The target, a CAP domain-containing protein from Nostoc sp., poses a problem of mixed chemistry. An exposed strand edge offers backbone hydrogen bonds, while the neighbouring helix and loops set greasy and aromatic surfaces among polar side chains. A binder has to cover the former while keeping the latter paired or solvated.

Target sequence: MIKTTIYSLALSTIALSSGAIATSVTNLTFTPKPSQVLSNTVYIAASSVNTASLEVLVFNQINDYRASQGLPRLTRNSAIDNQARIHSQDMASGKVPFGHTGFPERVSAIGIPYSAAGENVASNGGYSNPAKIAVQGWLNSPGHLANIRGNYNKTGIGVSSKDGREIYFTQIFLR

Starting design, a 75-residue minibinder: QEELEVILKNLTPDERKLFELAKEEFEKKLKKMLERSPDGEIKIKFEFERKEGGQLMKMEAENENEKIEVYMRIY

Predicted complex (target, then binder):
């Protein structure tokens, strides 16, 4: 494991008057302090994330990429989806760590004969297009790209979020 | 500041694309935060971790009233 170092990104100062645009970067490293909303506590209702729509967006973007590379499209399978959703739910709830724990058991539980299997996982938060961020993360990582380009014919996608902010993605590939 | 520059120089081209995606969203949020609170100190933190099989990238900004964040993680 290579840990490249944690940095504080410096504040860009933006003058509100129209005459000056100044960008400065100052590195600050602090022990984080709790944030407070001092006046009028704003309770943001838990937003429901449309996880089914995110699953479709991931599936389409992966198949669009494969088609652009001259690769056969993957067929989406509901039994694979179900196992991918369970894993995303387990990661989102903290029942299992972020990663591939239990992957052989997930593949076996799908109940489909197979000769090869692969898995990509992601999580993200704070983005307006979280499915795109997940797919771009995988496409720009050689090991994950290898799964996306792999000799598979079936896939399933599961997306889960506990709080509407952190979103967990699992994609399973089978042949 | 020089540590940030060293990290940025060590990013692969693929990682740099991901950095730019995260930075674009973060700057939009930061601009709005500054419009809401034009005065006062803002603390900014950037984290990047590369490990075998995965990576994490996170950007945070915090002032006395609020905290904004974007992150992405793959494995």
């Amino acid at each position: 494991m290579i840990k490249t170092t944690i940095y504080s990104l410096a504040l860009s100062t933006i003058a509100l008057s129209s005459g000056a645009i100044a960008t400065s970067v100052t590195n600050l490293t602090f022990t984080p302090k709790p944030s407070q909303v001092l006046s009028n506590t704003v309770y943001i209702a838990a937003s429901s994330v449309n996880t089914a729509s995110l699953e479709v967006l991931v599936f389409n973007q992966i198949n669009d990429y494969r088609a652009s590379q001259g690769l056969p499209r993957l067929t989406r399978n509901s039994a694979i989806d179900n196992q991918a959703r369970i894993h995303s739910q387990d990661m989102a709830s903290g029942k299992v760590p972020f990663g591939h724990t239990g992957f052989p058991e997930r593949v076996s539980a799908i109940g489909i004969p197979y000769s090869a299997a692969g898995e990509n996982v992601a999580s993200n938060g704070g983005y307006s297009n979280p499915a795109k961020i997940a797919v771009q993360g995988w496409l720009n990582s050689p090991g994950h790209l290898a799964n996306i380009r792999g000799n598979y014919n079936k896939t399933g996608i599961g997306v889960s979020s506990k709080d509407g902010r952190e979103i967990y993605f699992t994609q399973i590939f089978l042949r | 500041q020089e540590e940030l520059e060293v990290i940025l120089k060590n990013l692969t081209p693929d990682e740099r694309k991901l950095f730019e995606l995260a930075k674009e969203e973060f700057e939009k949020k930061l601009k709005k935060m500054l419009e809401r609170s034009p005065d006062g100190e803002i603390k900014i933190k950037f984290e990047f971790e590369r490990k075998e099989g995965g990576q994490l990238m996170k950007m945070e900004a915090e002032n006395e009233n609020e905290k904004i964040e974007v992150y992405m993680r793959i494995y």

Every structure and every effect on binding described here is a computational prediction, and none has been measured. Edited residues always belong to the binder, and the starting design is the first running best.

## Mutant 1

The edits are Glu2 to Lys, Tyr71 to Phe and Met72 to Leu. Glu2 has no lasting contact. In the binder's third strand, Tyr71 lies along target Ser123 to Gly125 and hydrogen-bonds to Ser123, while Met72 touches target Tyr127 and Ile133. Together the edits leave the predicted interaction essentially unchanged.

Phe71 keeps the packing and backbone pairing without the Ser123 bond, and Leu72 trades Tyr127 for target Asn124. New polar contacts from binder Arg73 may compensate.

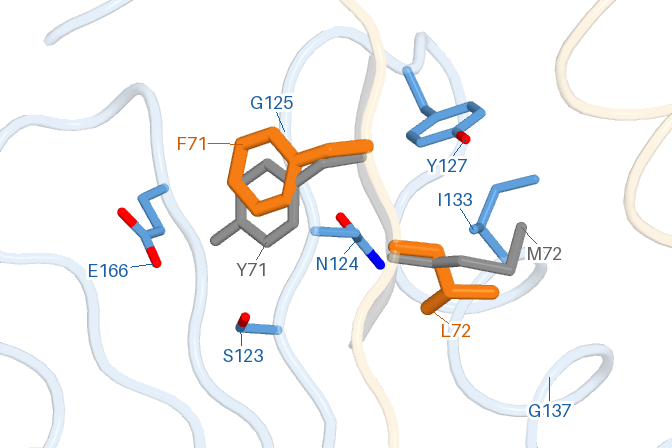
Tyr71 to Phe and Met72 to Leu near target Ser123, Asn124 and Ile133, with old side chains gray, new ones orange and target residues blue. These views use one predicted model apiece and draw its polar contacts as dashes; the text follows the consensus of the predictions, so the two can differ.

## Mutant 2

Glu2 to Lys and Asn65 to Tyr alter residues without steady contacts, while Tyr75 to His alters the terminal residue, which rests on target Phe98, Gly99 and His100. The predicted binding outcome, relative to the running best, is a wash.

His75 preserves that packing and the backbone bonds to target His100, Val121 and His144, and adds a hydrogen bond to His100. A smaller polar ring appears acceptable here.

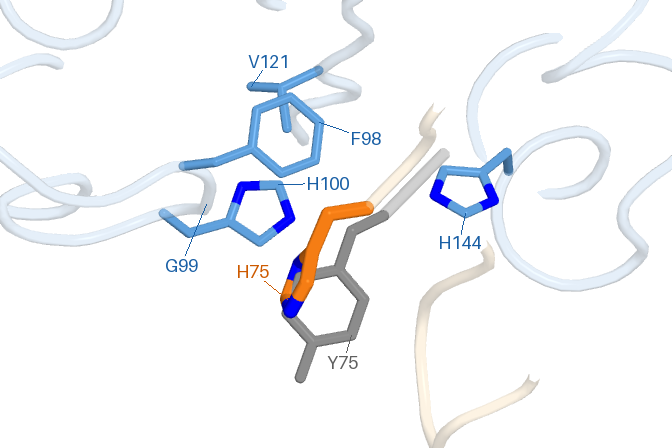
Tyr75 to His beside target Phe98, Gly99 and His100.

## Mutant 3

This mutant combines Leu18 to Gln, Lys43 to Val and Ile44 to Phe. Leu18, in the second helix, touches target Gln136, Gly137 and Asn140; Lys43 grazes target Leu28 and Phe30; Ile44 meets target Leu11. For modelled binding, the combination is neutral.

Gln18 hydrogen-bonds to Asn140 and the Gly137 backbone, plausibly making up for lost nonpolar packing. Phe44 also reaches target Ile14, and Val43 disengages.

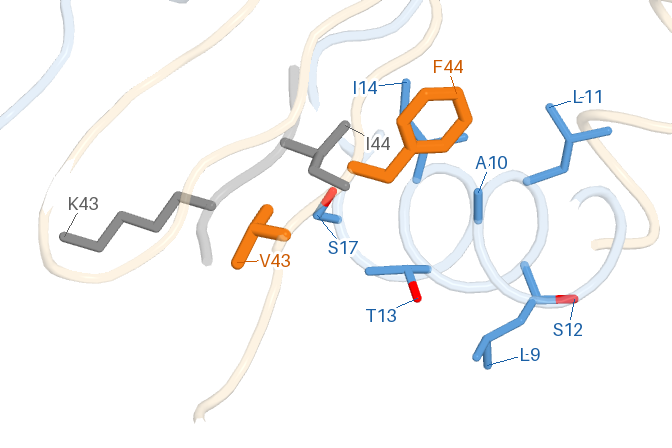
Ile44 to Phe and Lys43 to Val near target Leu11 and Ile14.

## Mutant 4

The edits are Glu41 to Arg, Arg50 to Met and Tyr71 to Arg. Glu41 and Arg50 make only glancing contacts, whereas Tyr71 covers the target's strand edge and Glu166. In silico, these edits should lower affinity sharply.

Arg71 forms a salt bridge with Glu166 but gives up the ring's packing, and the other two positions lose contact. Since Phe was tolerated at 71, loss of the ring is a likely, though unisolated, cause.

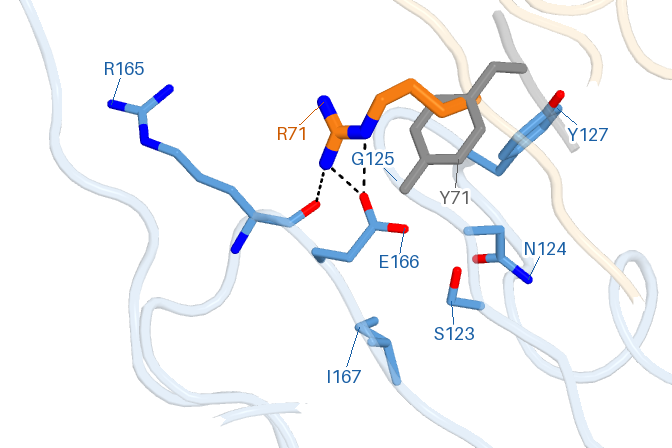
Tyr71 to Arg among target Ser123, Gly125, Arg165 and Glu166.

## Mutant 5

Lys51 to Met changes a residue that brushes target Ile2, and Arg73 to Tyr one that lies on target Phe98 and pairs with the Ser123 backbone. The outcome for predicted engagement is no appreciable change.

Tyr73 retains both interactions and also packs against Ser123, suggesting that a ring can replace arginine's long side chain here. Met51 remains marginal.

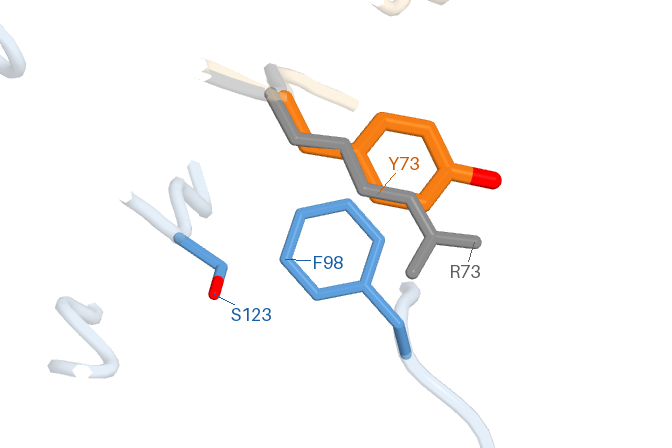
Arg73 to Tyr beside target Phe98 and Ser123.

## Mutant 6

Leu18 to Tyr acts opposite target Gln136, Gly137 and Asn140, and Tyr75 to Phe opposite the loop bearing target His100. In the model, this variant performs far worse than the running best.

Tyr18 keeps Gly137 but exchanges Gln136 and Asn140 for target Ile133. The binder shifts, and its Met72 leaves target Tyr127. Phe75 keeps its predecessor's contacts. A bulky ring may sit poorly against the target helix, although the missing hydroxyl at 75 could also contribute.

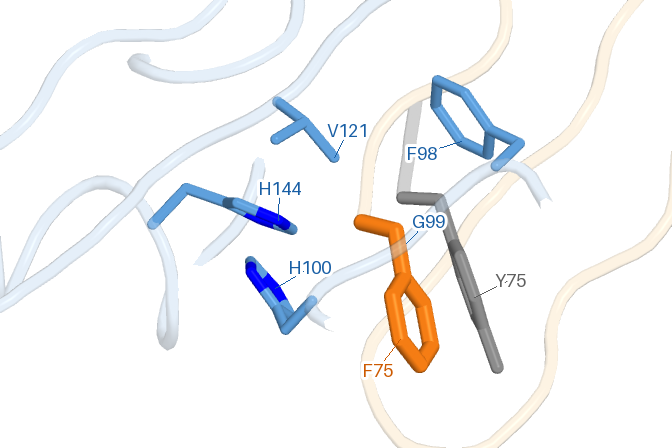
Tyr75 to Phe beside target Phe98, His100 and His144.

## Mutant 7

The edits are Glu3 to Ser, at a position without steady contact, and Lys43 to Leu, at one grazing target Leu28 and Phe30. The pair leaves the modelled interaction about where it was.

Leu43 only brushes target Asn27 and Ser3 stays free, so neither position seems to contribute much.

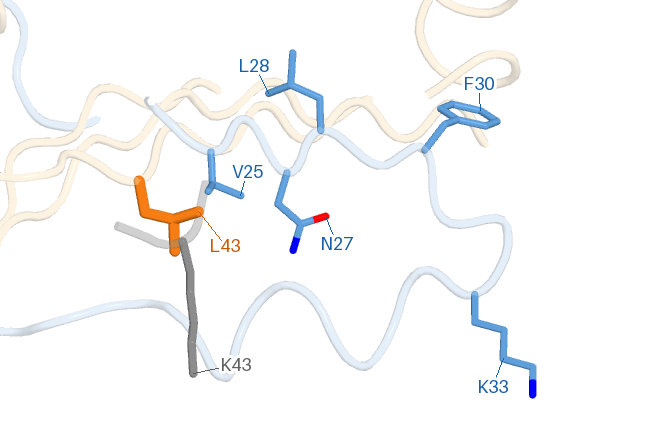
Lys43 to Leu near target Asn27, Leu28 and Phe30.

## Mutant 8

This mutant carries Gln1 to Ser, Leu4 to Tyr and Phe48 to Pro. Leu4 packs against target Leu9, while Gln1 lightly touches target Ala10 and Phe48 skims target Thr4 and Thr5. Compared with the running best, the computed binding outcome is a large loss.

Ser1 and Tyr4 hold no contact, and Pro48 just reaches target Ile2. Binder Leu18 also loses target Asn140, and binder Ala22 loses target Tyr127. Proline lacks an amide hydrogen and may disrupt the binder's first strand, but the lost Leu4 packing is another candidate.

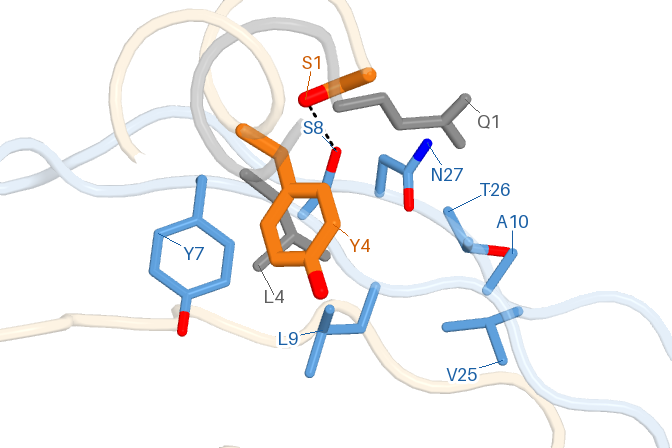
Leu4 to Tyr and Gln1 to Ser near target Tyr7, Leu9 and Ala10.

## Mutant 9

The edits are Leu18 to Ile, Phe48 to Glu and Tyr75 to Phe. The old residues touch, respectively, the target helix around Gly137, target Thr4 and Thr5 (lightly), and the His100 loop. As far as predicted binding goes, the set is detrimental.

Ile18 and Phe75 keep the old contacts, and Glu48 pairs with the Thr5 backbone, though binder Met72 again leaves target Tyr127. Both mutants containing Phe75 lose ground whereas the His75 mutant does not, hinting that a polar group matters there. The accompanying edits prevent a firm assignment.

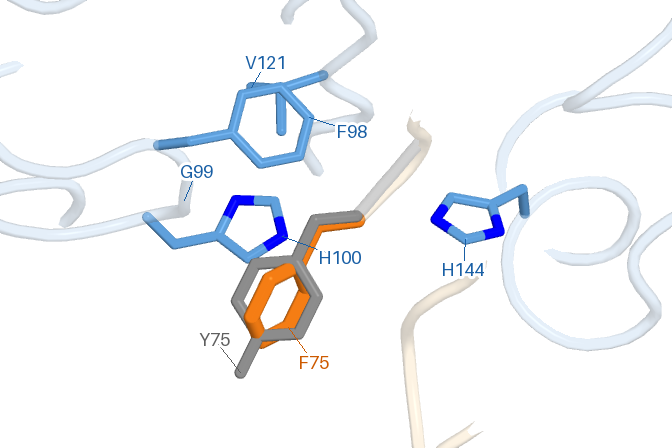
Tyr75 to Phe near target Gly99, His100 and Val121.

## Mutant 10

Ala22 to Trp replaces a second-helix residue that sits against target Tyr127, and Asn65 to Ser replaces a free loop residue. In silico, the pair should reduce affinity substantially.

Despite its size, Trp22 scarcely meets Tyr127. Binder Met72 loses that ring too, and binder Glu25 loses its bond to the target Ser128 backbone. Ser65 remains free, so the likelier cause is an indole too large for a space that suits a methyl group.

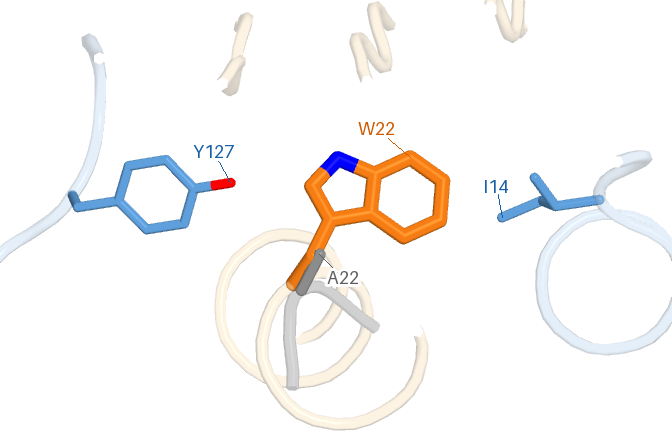
Ala22 to Trp near target Ile14 and Tyr127.

## Mutant 11

The edits are Ile7 to Glu, Leu34 to Val and Ile42 to Phe. Only Ile7 touches the target, lightly, at Tyr7. The computed effect on engagement is essentially no change.

Glu7 packs against and hydrogen-bonds to target Tyr7, and Phe42 finds target Phe30. Extra contacts with this N-terminal stretch of the target apparently add little.

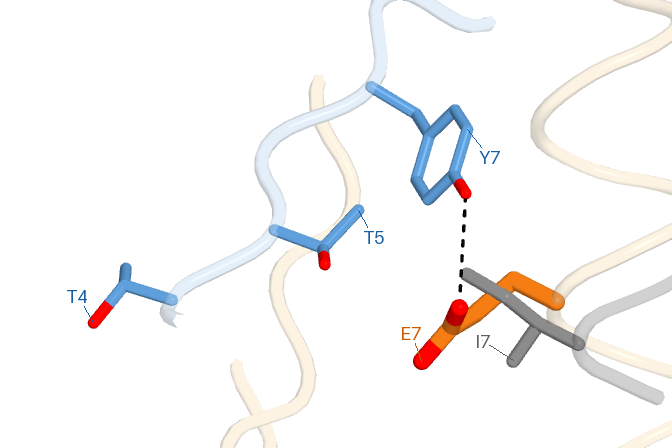
Ile7 to Glu beside target Thr4, Thr5 and Tyr7.

## Mutant 12

This mutant joins Gln1 to Met, Lys51 to Phe and Glu66 to His. Gln1 brushes target Ala10, Lys51 brushes target Ile2, and Glu66 has no steady partner. The variant is predicted to perform better than the running best, and all three edits are carried forward.

Met1 and Phe51 make only slight contacts, and His66 makes none. Binder Arg73 gains hydrogen bonds to target Ser123 and Tyr168, but these also appeared in mutants 1 and 4, so the contacts do not explain the gain.

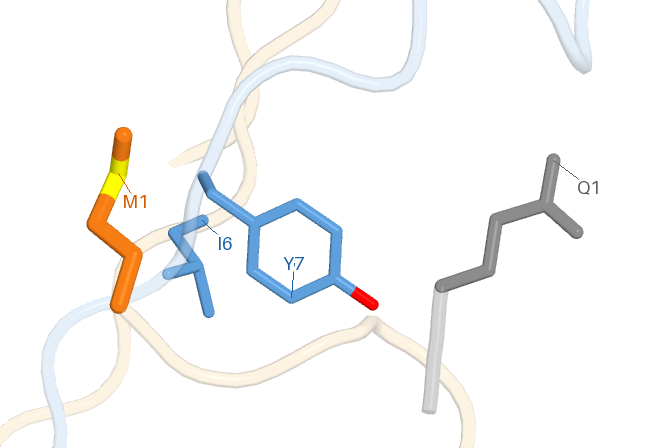
Gln1 to Met near target Ile6 and Tyr7, with the old binder overlaid on the new pose.

## Mutant 13

Phe46 to Lys alters a residue skimming target Ile6 and Tyr7, and Ile74 to Tyr one nestled against target Gly137, Trp138 and His144. Together they weaken the predicted interaction.

Tyr74 keeps Gly137 but leaves Trp138 and His144 for target Ala122 and Ser141, suggesting that this recess prefers a compact hydrophobic group. Lys46 pairs with the Ile6 backbone, but removing a ring from the binder's sheet may carry its own cost.

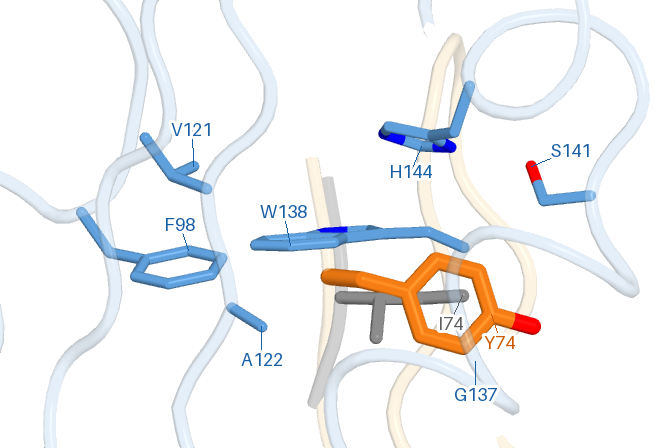
Ile74 to Tyr among target Ala122, Gly137, Trp138, Ser141 and His144.

## Mutant 14

The edits are Asp14 to Gly, Phe51 to Gly and Glu69 to Thr. Asp14 packs against target Asn140, Phe51 grazes target Ile2, and Glu69 forms a salt bridge with target Arg165. Against the running best, the modelled binding outcome is a wash.

All three contacts fade or vanish, as do binder Arg73's bonds to target Ser123 and Tyr168. None of these interactions appears essential.

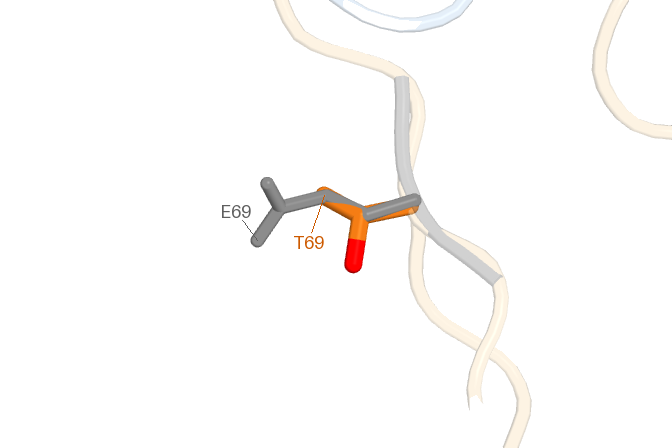
Glu69 to Thr, with the old binder overlaid on the new pose and no target residue near enough to draw.

## Mutant 15

Asp14 to Gly is paired with Met72 to Leu. Asp14 touches target Asn140, and Met72 touches target Tyr127 and Ile133. For predicted binding the pair is beneficial, and this mutant becomes the running best.

Gly14 hardly reaches Asn140, while Leu72 settles against target Asn124 and Ile133. The binder shifts, its Leu21 gaining Ile133 and its Ala22 leaving Tyr127. Better nonpolar cover of Ile133 may help, but each edit appeared earlier in a neutral mutant, so neither can be credited alone.

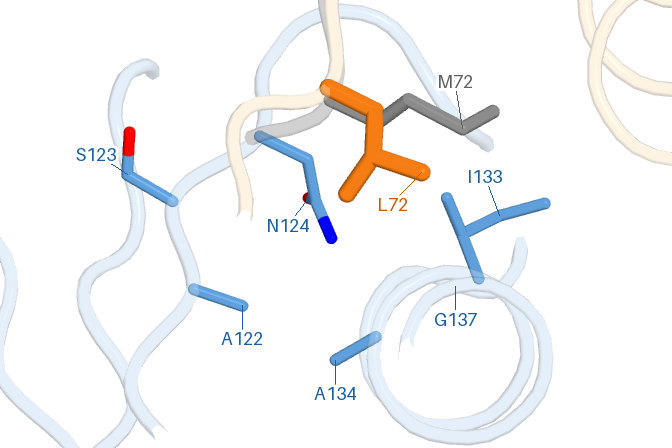
Met72 to Leu near target Asn124 and Ile133, with the old binder overlaid on the new pose.

## Mutant 16

The edits are Met1 to Tyr, Leu21 to Met and Val70 to Phe. Met1 brushes target Ser12, Leu21 covers target Ile133 and Gln136, and Val70 lies on target Gly126 and Tyr127. In silico, the set should lower affinity.

Tyr1 finds target Ala10, Met21 exchanges Ile133 for target Lys132, and Phe70 keeps the same partners. Binder Lys17 and Lys29 lose target Asn140 and Gly126, respectively. Reduced cover of Ile133 and crowding by Phe70 are both plausible causes.

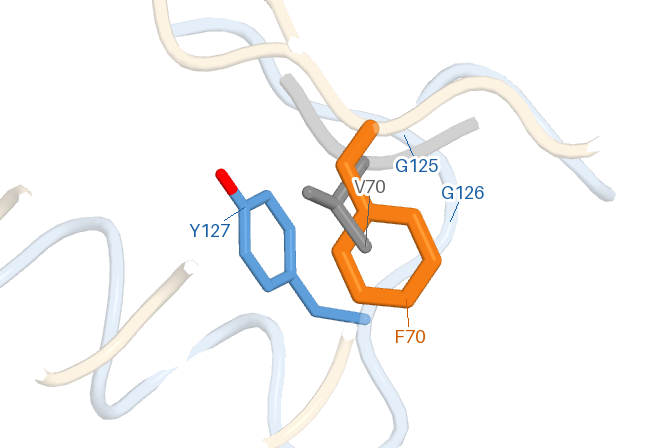
Val70 to Phe beside target Gly125, Gly126 and Tyr127, with the old binder overlaid on the new pose.

## Mutant 17

Lys43 to Leu and Asn65 to Tyr change residues with no steady target contact in the running best. Predicted engagement shows no real change.

Leu43 packs against target Phe30, and Tyr65 grazes target Leu38 and Asn40. These contacts are probably too peripheral to matter.

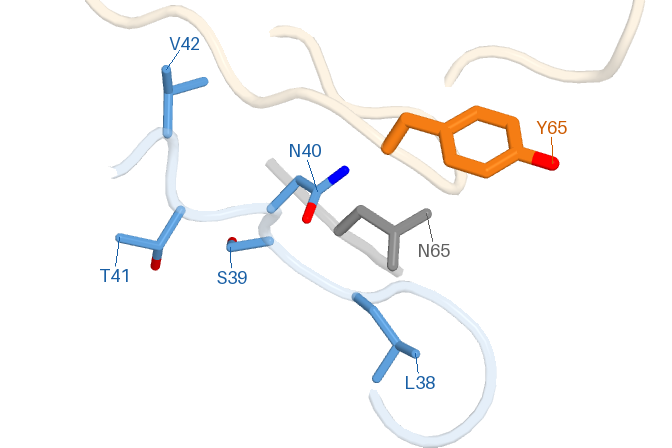
Asn65 to Tyr near target Leu38 and Asn40.

## Mutant 18

The edits are Glu25 to Lys, Leu30 to Ile and Glu49 to Asn. Glu25 packs against target Tyr127 and hydrogen-bonds to target Ser128, Leu30 touches target Tyr7, and Glu49 skims target Ile21. In the model, this variant performs worse than the running best.

Lys25 keeps both contacts, Ile30 loses Tyr7, and Asn49 gains packing and a hydrogen bond with target Thr23. The charge reversal or a β-branched residue in the helix may be responsible, but the contacts do not settle the matter.

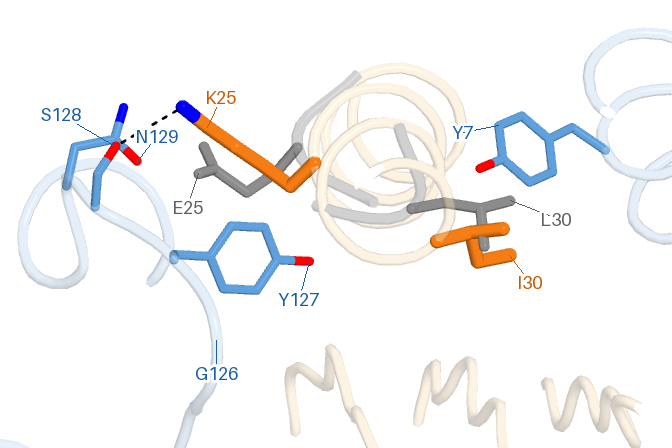
Glu25 to Lys and Leu30 to Ile near target Tyr7, Tyr127 and Ser128.

## Overall best design

Mutant 15 is the overall best, with a confidently modelled interface and better predicted binding than the start. It carries Gln1 to Met, Asp14 to Gly, Lys51 to Phe, Glu66 to His and Met72 to Leu.

Final sequence: MEELEVILKNLTPGERKLFELAKEEFEKKLKKMLERSPDGEIKIKFEFERFEGGQLMKMEAENENHKIEVYLRIY

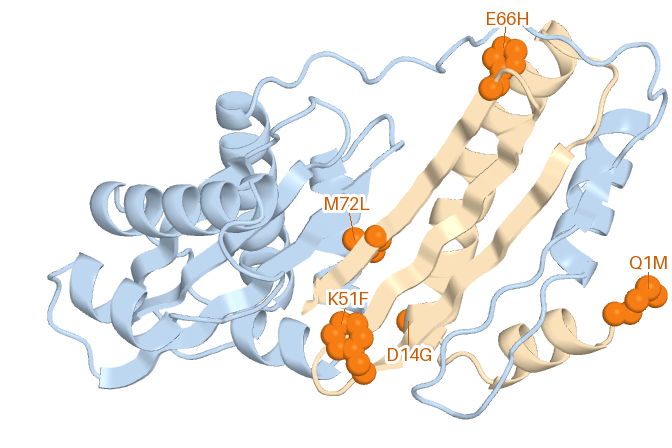
The final complex, with the target pale blue, the binder pale orange and side chains that differ from the start as orange spheres.

The predictions favor a binder whose last strand pairs with target Val121, Ser123 and Gly125. Along that strand they favor an aromatic ring at binder position 71, Leu or Met at 72 against target Ile133, Arg or Tyr at 73 over target Phe98, a compact hydrophobe at 74 against target Trp138 and His144, and Tyr or His at 75 beside target His100.

On the binder's second helix, they favor Leu or Gln at 18, Leu at 21, a small residue at 22 and retention of Glu25 near target Ser128. Extra contacts with the target's N-terminal stretch bring little predicted benefit. The changes to avoid, each inferred from mutants with several edits, are bulky rings at 18, 22, 70 or 74, Arg at 71, Phe at 75 and proline within the sheet.